# Single-residue changes in a nanobody designed against SUMO

The target was the small ubiquitin-related modifier (SUMO), a protein that cells attach to other proteins to regulate them. The site lay along the edge of a β-strand and the helix beside it, where hydrophobic side chains are bordered by lysines and an arginine.

Target sequence: MSDEKKGGETEHINLKVLGQDNAVVQFKIKKHTPLRKLMNAYCDRAGLSMQVVRFRFDGQPINENDTPTSLEMEEGDTIEVYQQQTGGAP

Starting nanobody: EVKLVESGGGLVQPGGSLRLSCAASGFLIVGYKMGWYRQTPGKQRDLVADIDTDDLEIYGDSVKGRFTISRDNTKNTVYLQMNSLKPEDTAVYYCAASRSGGSGETYWGQGTQVTVSS

Predicted complex (target, then binder):
């Protein structure tokens, strides 16, 4: 008889995206929405191409099909954006 | 004829709330990214919030979770709920529409003045 509840539907999360110029853009997104929508919206706003930037969460790359849930993101977490470097082939 | 008409602006005391409305005519907002921007004299127009066709909401850092954008496609109207207003929120607020994934044309309203008097 614990208060164990399944997560409710309609769970949204507020995320911050920190750009290379220290600009912060805040997104509100459903936890199950692919992060490609956030990444596309950010790039469109910033005038950047998805091909020349990388998105990372806690230092780990974010793939377009990842979701806030799959990456275990929490309210207020920050995504970092930086230009793809010539670190050689992956 | 494409037109965006803002309403709901006015004078409000600090800590108060306002709800701005942006009624669109001449096109259906369902296919557009809709947004609110604000401008103070001598400054560039700042993003307040925008909302994509699929409910992705984007907020500028200056609103700090005090404002909420929403849209009602059946009323062809976009709203900005403004809470905990501060004197620095004083500005002309503009509604904007841009095509998602299409041409880069952006339509702007004439703006509505919001004044927060301390």
């Amino acid at each position: 008889m614990s208060d164990e509840k399944k997560g409710g539907e309609t769970e949204h999360i507020n995320l911050k995206v920190l750009g290379q110029d220290n600009a912060v853009v805040q997104f509100k997104i459903k936890k199950h929405t692919p992060l490609r929508k956030l990444m596309n919206a950010y790039c469109d706003r910033a005038g950047l191409s998805m091909q020349v930037v990388r998105f990372r969460f806690d230092g780990q790359p974010i793939n377009e099909n990842d979701t806030p849930t799959s990456l275990e993101m929490e309210e207020g977490d920050t995504i970092e954006v930086y230009q793809q470097q010539t670190g050689g082939a992956p | 004829e494409v037109k965006l008409v803002e309403s709901g602006g006015g004078l409000v005391q600090p800590g108060g709330s306002l709800r701005l409305s942006c009624a669109a005519s001449g096109f259906l907002i369902v296919g557009y990214k809709m947004g609110w921007y604000r401008q103070t004299p001598g400054k560039q127009r700042d993003l307040v919030a925008d909302i994509d066709t699929d409910d992705l909401e984007i907020y500028g850092d200056s609103v700090k979770g005090r404002f909420t954008i929403s849209r009602d496609n059946t009323k062809n109207t976009v709203y900005l709920q403004m809470n905990s207003l501060k004197p620095e929120d004083t500005a002309v607020y503009y509604c904007a529409a841009s095509r998602s994934g299409g041409s880069g044309e952006t339509y702007w309203g004439q703006g509505t003045q919001v004044t927060v008097s301390s």

All structures and binding outcomes here were computed, and none was measured experimentally. Residues are numbered sequentially along each chain, without an antibody numbering scheme.

The starting nanobody engaged the site mainly through its second complementarity-determining region (CDR2), with further contacts from CDR1 and the framework. Each mutant carried one change and was compared with the parent sequence, meaning the best design up to that point.

1. The E57L mutant was predicted to bind worse. In the parent sequence, Glu57 of CDR2 lay against target Lys28, and their backbones shared a hydrogen bond. With leucine, the nanobody could not be placed reliably, perhaps because a wholly nonpolar side chain was a poor neighbour for the lysine.

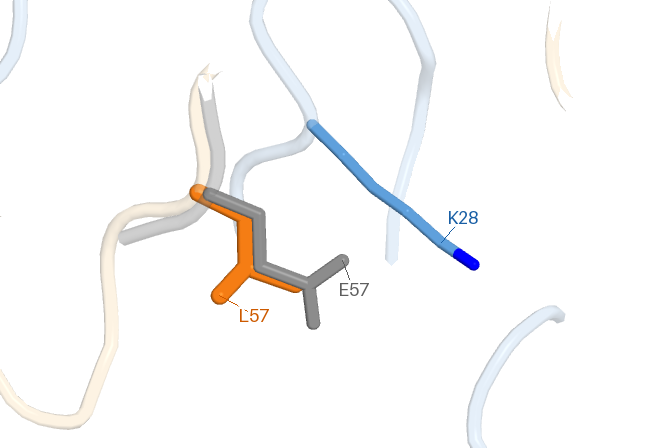
E57L beside target Lys28, with the old side chain in gray, the new one in orange and the target residue in blue. The close-ups each come from a single predicted structure, whose polar contacts are dashed; some don't hold up in repeat predictions, and the text doesn't count them.

2. D54N, also in CDR2, worsened predicted binding. Asp54 had rested on target Lys37 and formed a salt bridge with it, whereas the mutant had no dependable binding position. Asparagine keeps the shape of aspartate without its charge, suggesting that the charge mattered.

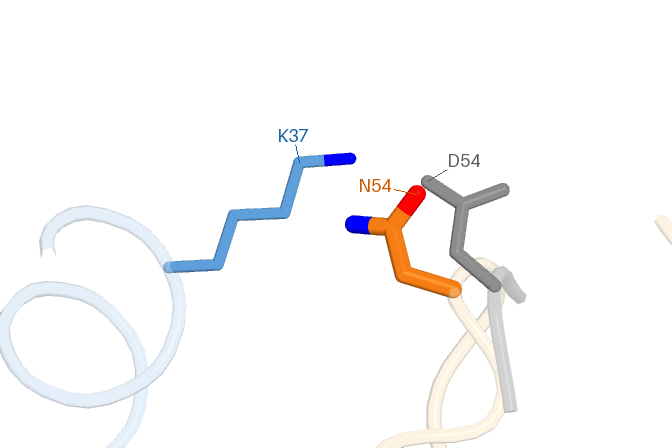
D54N with target Lys37.

3. With Y59T, the nanobody was predicted to bind worse. Tyr59 of CDR2 had made a main-chain hydrogen bond to the backbone of target Gln26. Threonine could in principle do the same, so that contact did not explain why the modelled complex became uncertain.

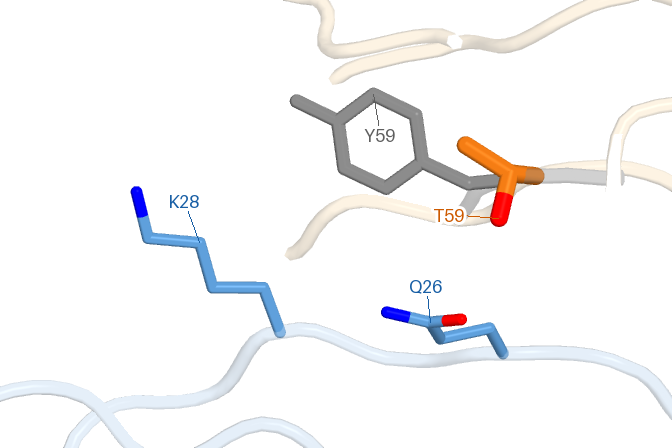
Y59T near target Gln26 and Lys28.

4. Y59Q was likewise predicted to bind worse. No trustworthy complex emerged in which to look for the bond to target Gln26. Both replacements removed the aromatic ring, which may have helped hold this stretch of CDR2 against the target strand.

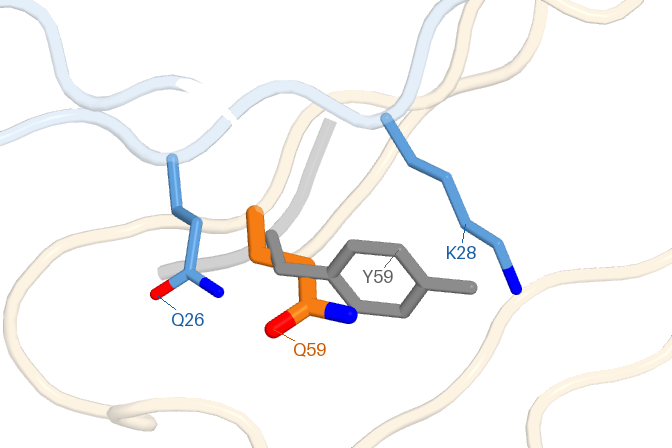
Y59Q near target Gln26 and Lys28.

5. E57T left predicted binding about the same and was not adopted. Threonine preserved both the backbone bond and the packing with target Lys28, so a negative charge appeared dispensable here. Nearby, nanobody Asp55 gained contact with target Lys30, and nanobody Leu56 with target Leu38, without evident benefit.

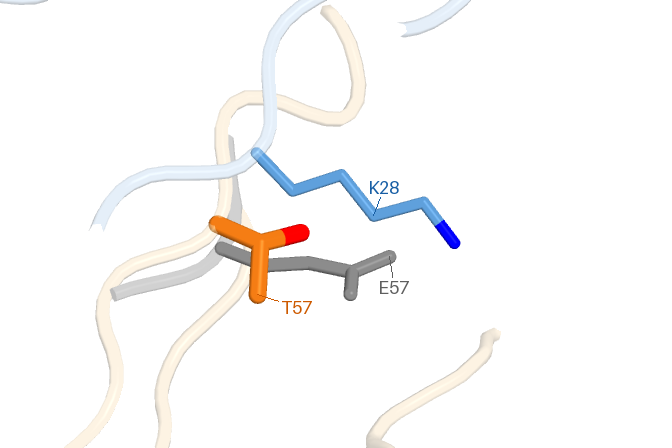
E57T beside target Lys28.

6. The L56K mutant was predicted to bind far worse. Leu56 of CDR2 had nestled against target Phe27, Ile29 and Lys37, between strand and helix, and lysine gave no convincing arrangement. A positive charge was probably costly among hydrophobic groups and next to another lysine.

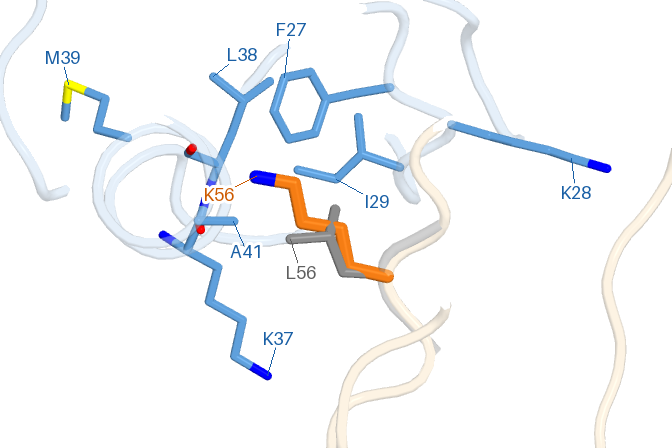
L56K laid onto the parent's pose, among target residues including Phe27, Ile29 and Lys37.

7. Predicted binding was worse after I58N. Ile58 of CDR2 had covered target Phe27 and Ala41, but the mutant's position on the target was unresolved. The short, polar asparagine seemed poorly suited to this nonpolar patch.

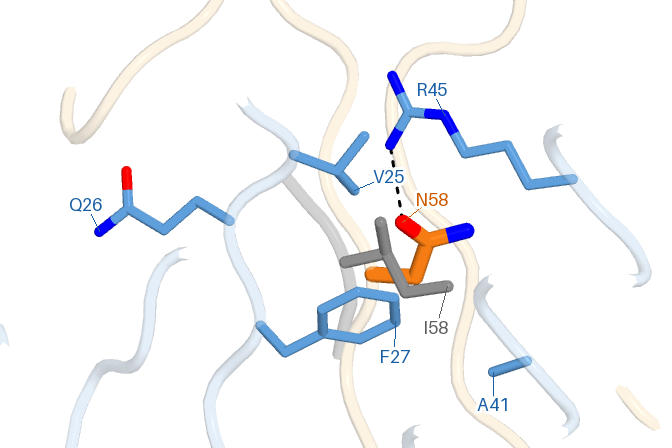
I58N with target Val25, Gln26, Phe27, Ala41 and Arg45.

8. D55E made little difference to predicted binding, and the parent sequence was retained. Asp55 of CDR2 had only grazed target Lys28, while the longer glutamate reached target Lys30 and formed a salt bridge. Surface ion pairs compete with water, which might explain why this one added so little.

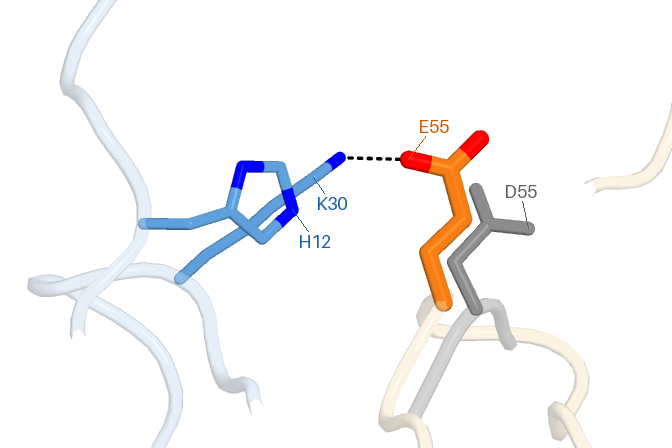
D55E near target His12 and Lys30.

9. L56H was predicted to bind far worse. Leucine's packing against target Phe27, Ile29 and Lys37 gave way to an ill-defined complex. Histidine's rigid, polar ring presumably fitted badly in a space that had accepted an aliphatic chain.

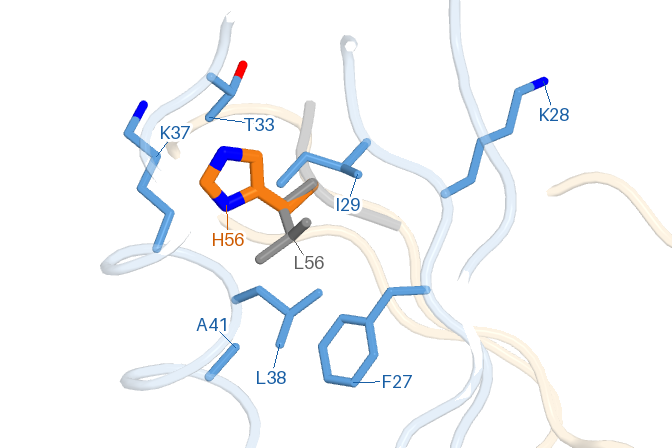
L56H superimposed on the parent's pose, with target residues including Phe27, Ile29 and Lys37.

10. The G31N mutant was predicted to bind about as well as the parent sequence and was not kept. Neither glycine nor asparagine at this CDR1 position touched the target consistently, in keeping with the neutral result.

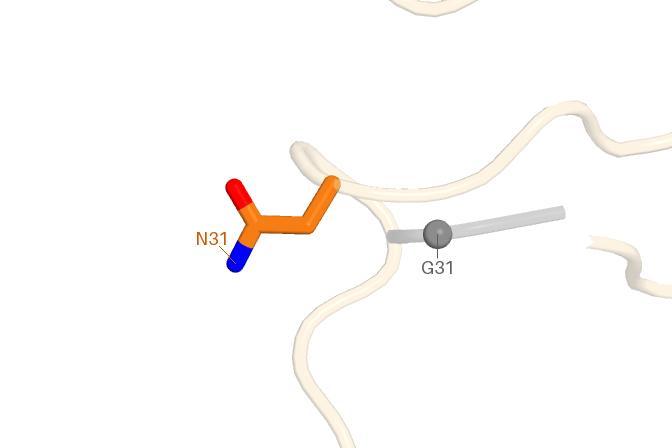
G31N, with no target residue close enough to be drawn.

11. After I58Q, predicted binding was essentially unchanged, so isoleucine stayed. Glutamine still lay on target Phe27 but exchanged the Ala41 contact for a hydrogen bond to target Arg45. The backbone of nanobody Tyr59 also bonded to that arginine, and nanobody Leu56 met target Leu38. Being longer than asparagine, glutamine may have reached a polar partner that compensated for lost packing.

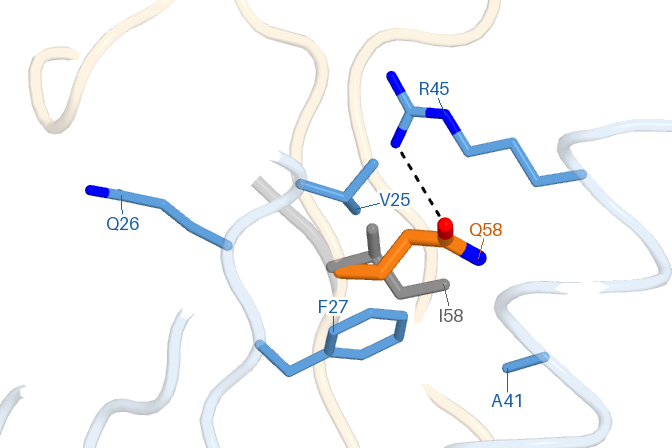
I58Q with target Val25, Gln26, Phe27, Ala41 and Arg45.

12. The L56M mutant was predicted to bind far better and became the parent sequence. Methionine kept leucine's contacts with target Phe27, Ile29 and Lys37 and added Leu38, while a salt bridge between nanobody Lys33 and target Asp44 disappeared. The longer, flexible nonpolar chain probably fitted the groove more closely. Touching Leu38 was unlikely to be the whole explanation, since leucine had done so in E57T and I58Q without a gain.

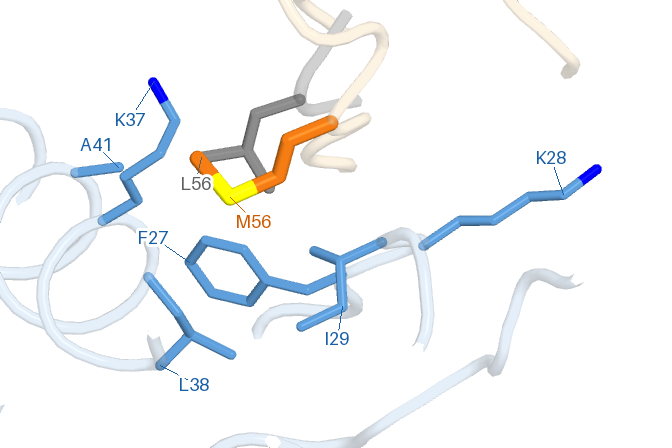
L56M among target residues including Phe27, Ile29, Lys37 and Leu38.

13. D52I, made in the parent sequence now carrying Met56, worsened predicted binding. Asp52 of CDR2 had formed a salt bridge with target Lys37, whereas isoleucine merely brushed target Ala41. Losing the ion pair was the likely cost, and a new contact between nanobody Asp55 and target Lys30 did not make up for it.

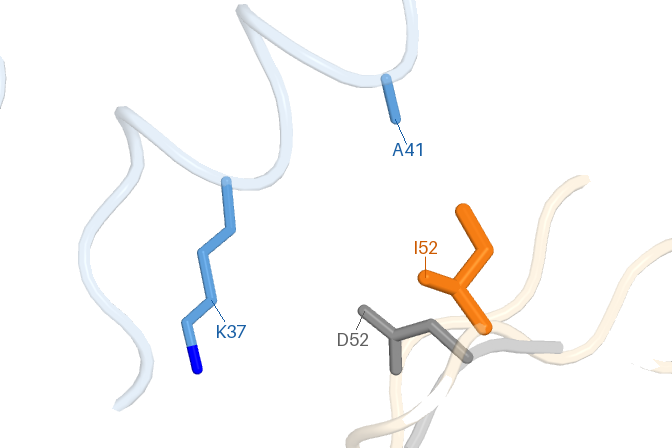
D52I near target Lys37 and Ala41.

14. Repeated in the Met56 background, E57L was predicted to bind far worse. Leucine maintained both the backbone hydrogen bond and the packing with target Lys28, so the contacts did not account for the drop.

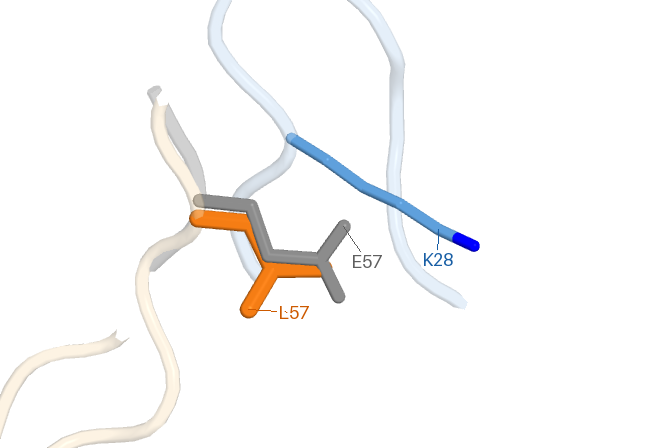
E57L beside target Lys28.

15. M56D made predicted binding far worse. Methionine had lain against target Phe27, Ile29, Lys37 and Leu38, and with aspartate no credible binding geometry was found. A short, charged side chain would be expected to leave the groove underfilled and to resist burial, even with a lysine nearby.

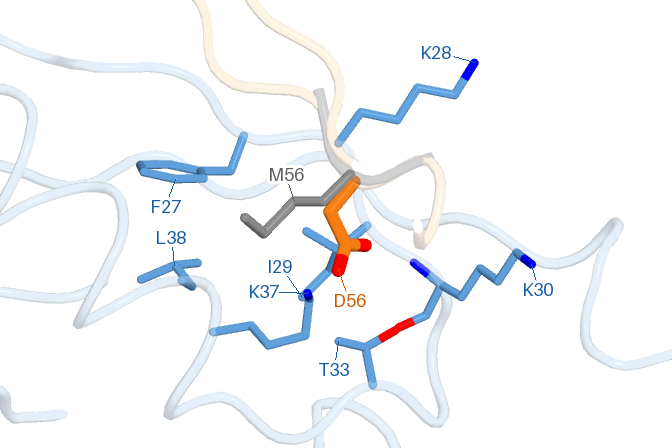
M56D overlaid on the parent's pose, with target residues including Phe27, Ile29, Lys37 and Leu38.

16. With I58M, the nanobody was predicted to bind better, and the change joined L56M in the parent sequence. In the Met56 background, Ile58 had touched target Phe27 and Arg45. Methionine held both and extended to target Val25 and Ala41, while nanobody framework residue Asp61 came against target Ala23. The unbranched chain apparently spanned strand and helix more fully.

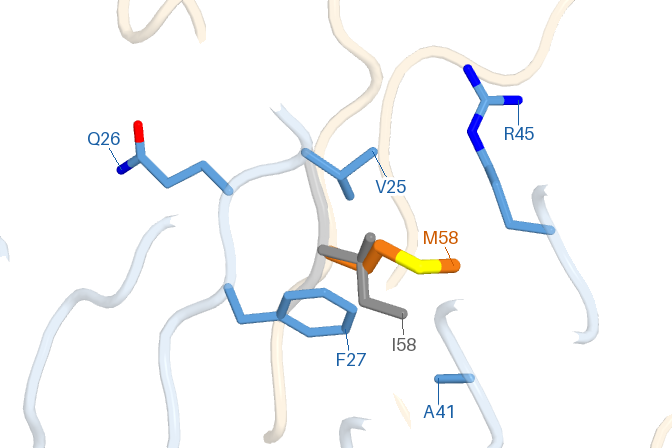
I58M with target Val25, Gln26, Phe27, Ala41 and Arg45.

17. The M56H mutant was predicted to bind far worse than this new parent sequence. Methionine's fit against target Phe27, Ile29, Lys37 and Leu38 was replaced by an uncertain placement, echoing L56H. Met58 evidently could not compensate for a polar ring in the groove.

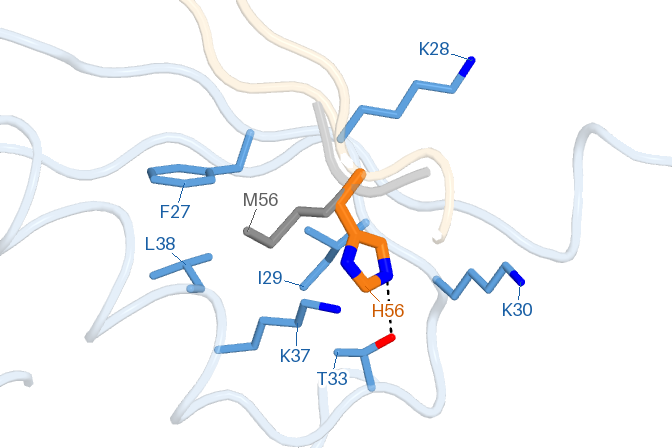
M56H among target residues including Phe27, Ile29, Lys37 and Leu38.

18. E57W gave far worse predicted binding. Tryptophan retained the backbone bond and packing with target Lys28 and also reached target His12. However, nanobody Tyr59 no longer rested on target Gln26, and nanobody Asp61 lost target Ala23. The bulky ring may have shifted the adjoining segment away from the strand.

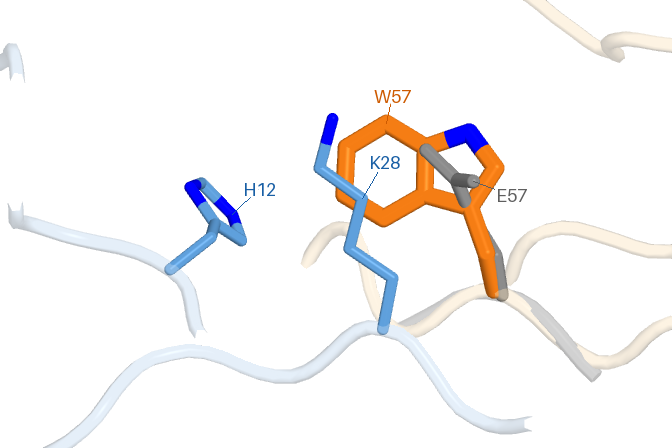
E57W with target His12 and Lys28.

The best design overall carried L56M and I58M. It was predicted to bind far better than the starting nanobody, although confidence in its modelled interface was only moderate.

Final nanobody: EVKLVESGGGLVQPGGSLRLSCAASGFLIVGYKMGWYRQTPGKQRDLVADIDTDDMEMYGDSVKGRFTISRDNTKNTVYLQMNSLKPEDTAVYYCAASRSGGSGETYWGQGTQVTVSS

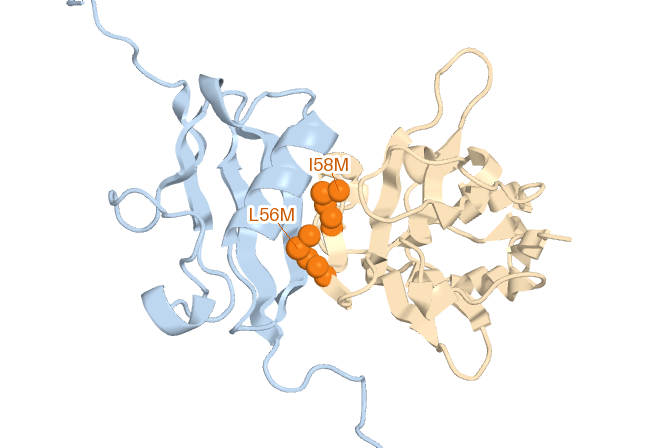
The whole final complex, with the target in pale blue, the nanobody in pale orange and the side chains changed by L56M and I58M as orange spheres.

For this site on SUMO, the predictions favored a CDR2 that paired with the target strand and placed flexible, nonpolar side chains between strand and helix. Nanobody position 56 was the most sensitive: methionine did best against target Phe27, Ile29, Lys37 and Leu38, while lysine, histidine and aspartate were strongly disfavored. Position 58 also preferred methionine, covering target Val25, Phe27, Ala41 and Arg45. Glutamine matched isoleucine there, but asparagine fell short.

The strand pairing ran from the backbones of nanobody residues 57 and 59 to target Lys28 and Gln26, respectively, yet their side chains still mattered. The predictions favored glutamate or threonine over leucine at 57, penalized tryptophan there, and preferred tyrosine to threonine or glutamine at 59.

Around this core, they favored keeping nanobody Asp52 and Asp54 acidic, both paired with target Lys37. Framework residues Asp46 and Leu47 met target Arg45 but were never varied. Extra peripheral contacts, such as a salt bridge to target Lys30, brought no predicted gain, whereas a closer hydrophobic fit between strand and helix appeared to.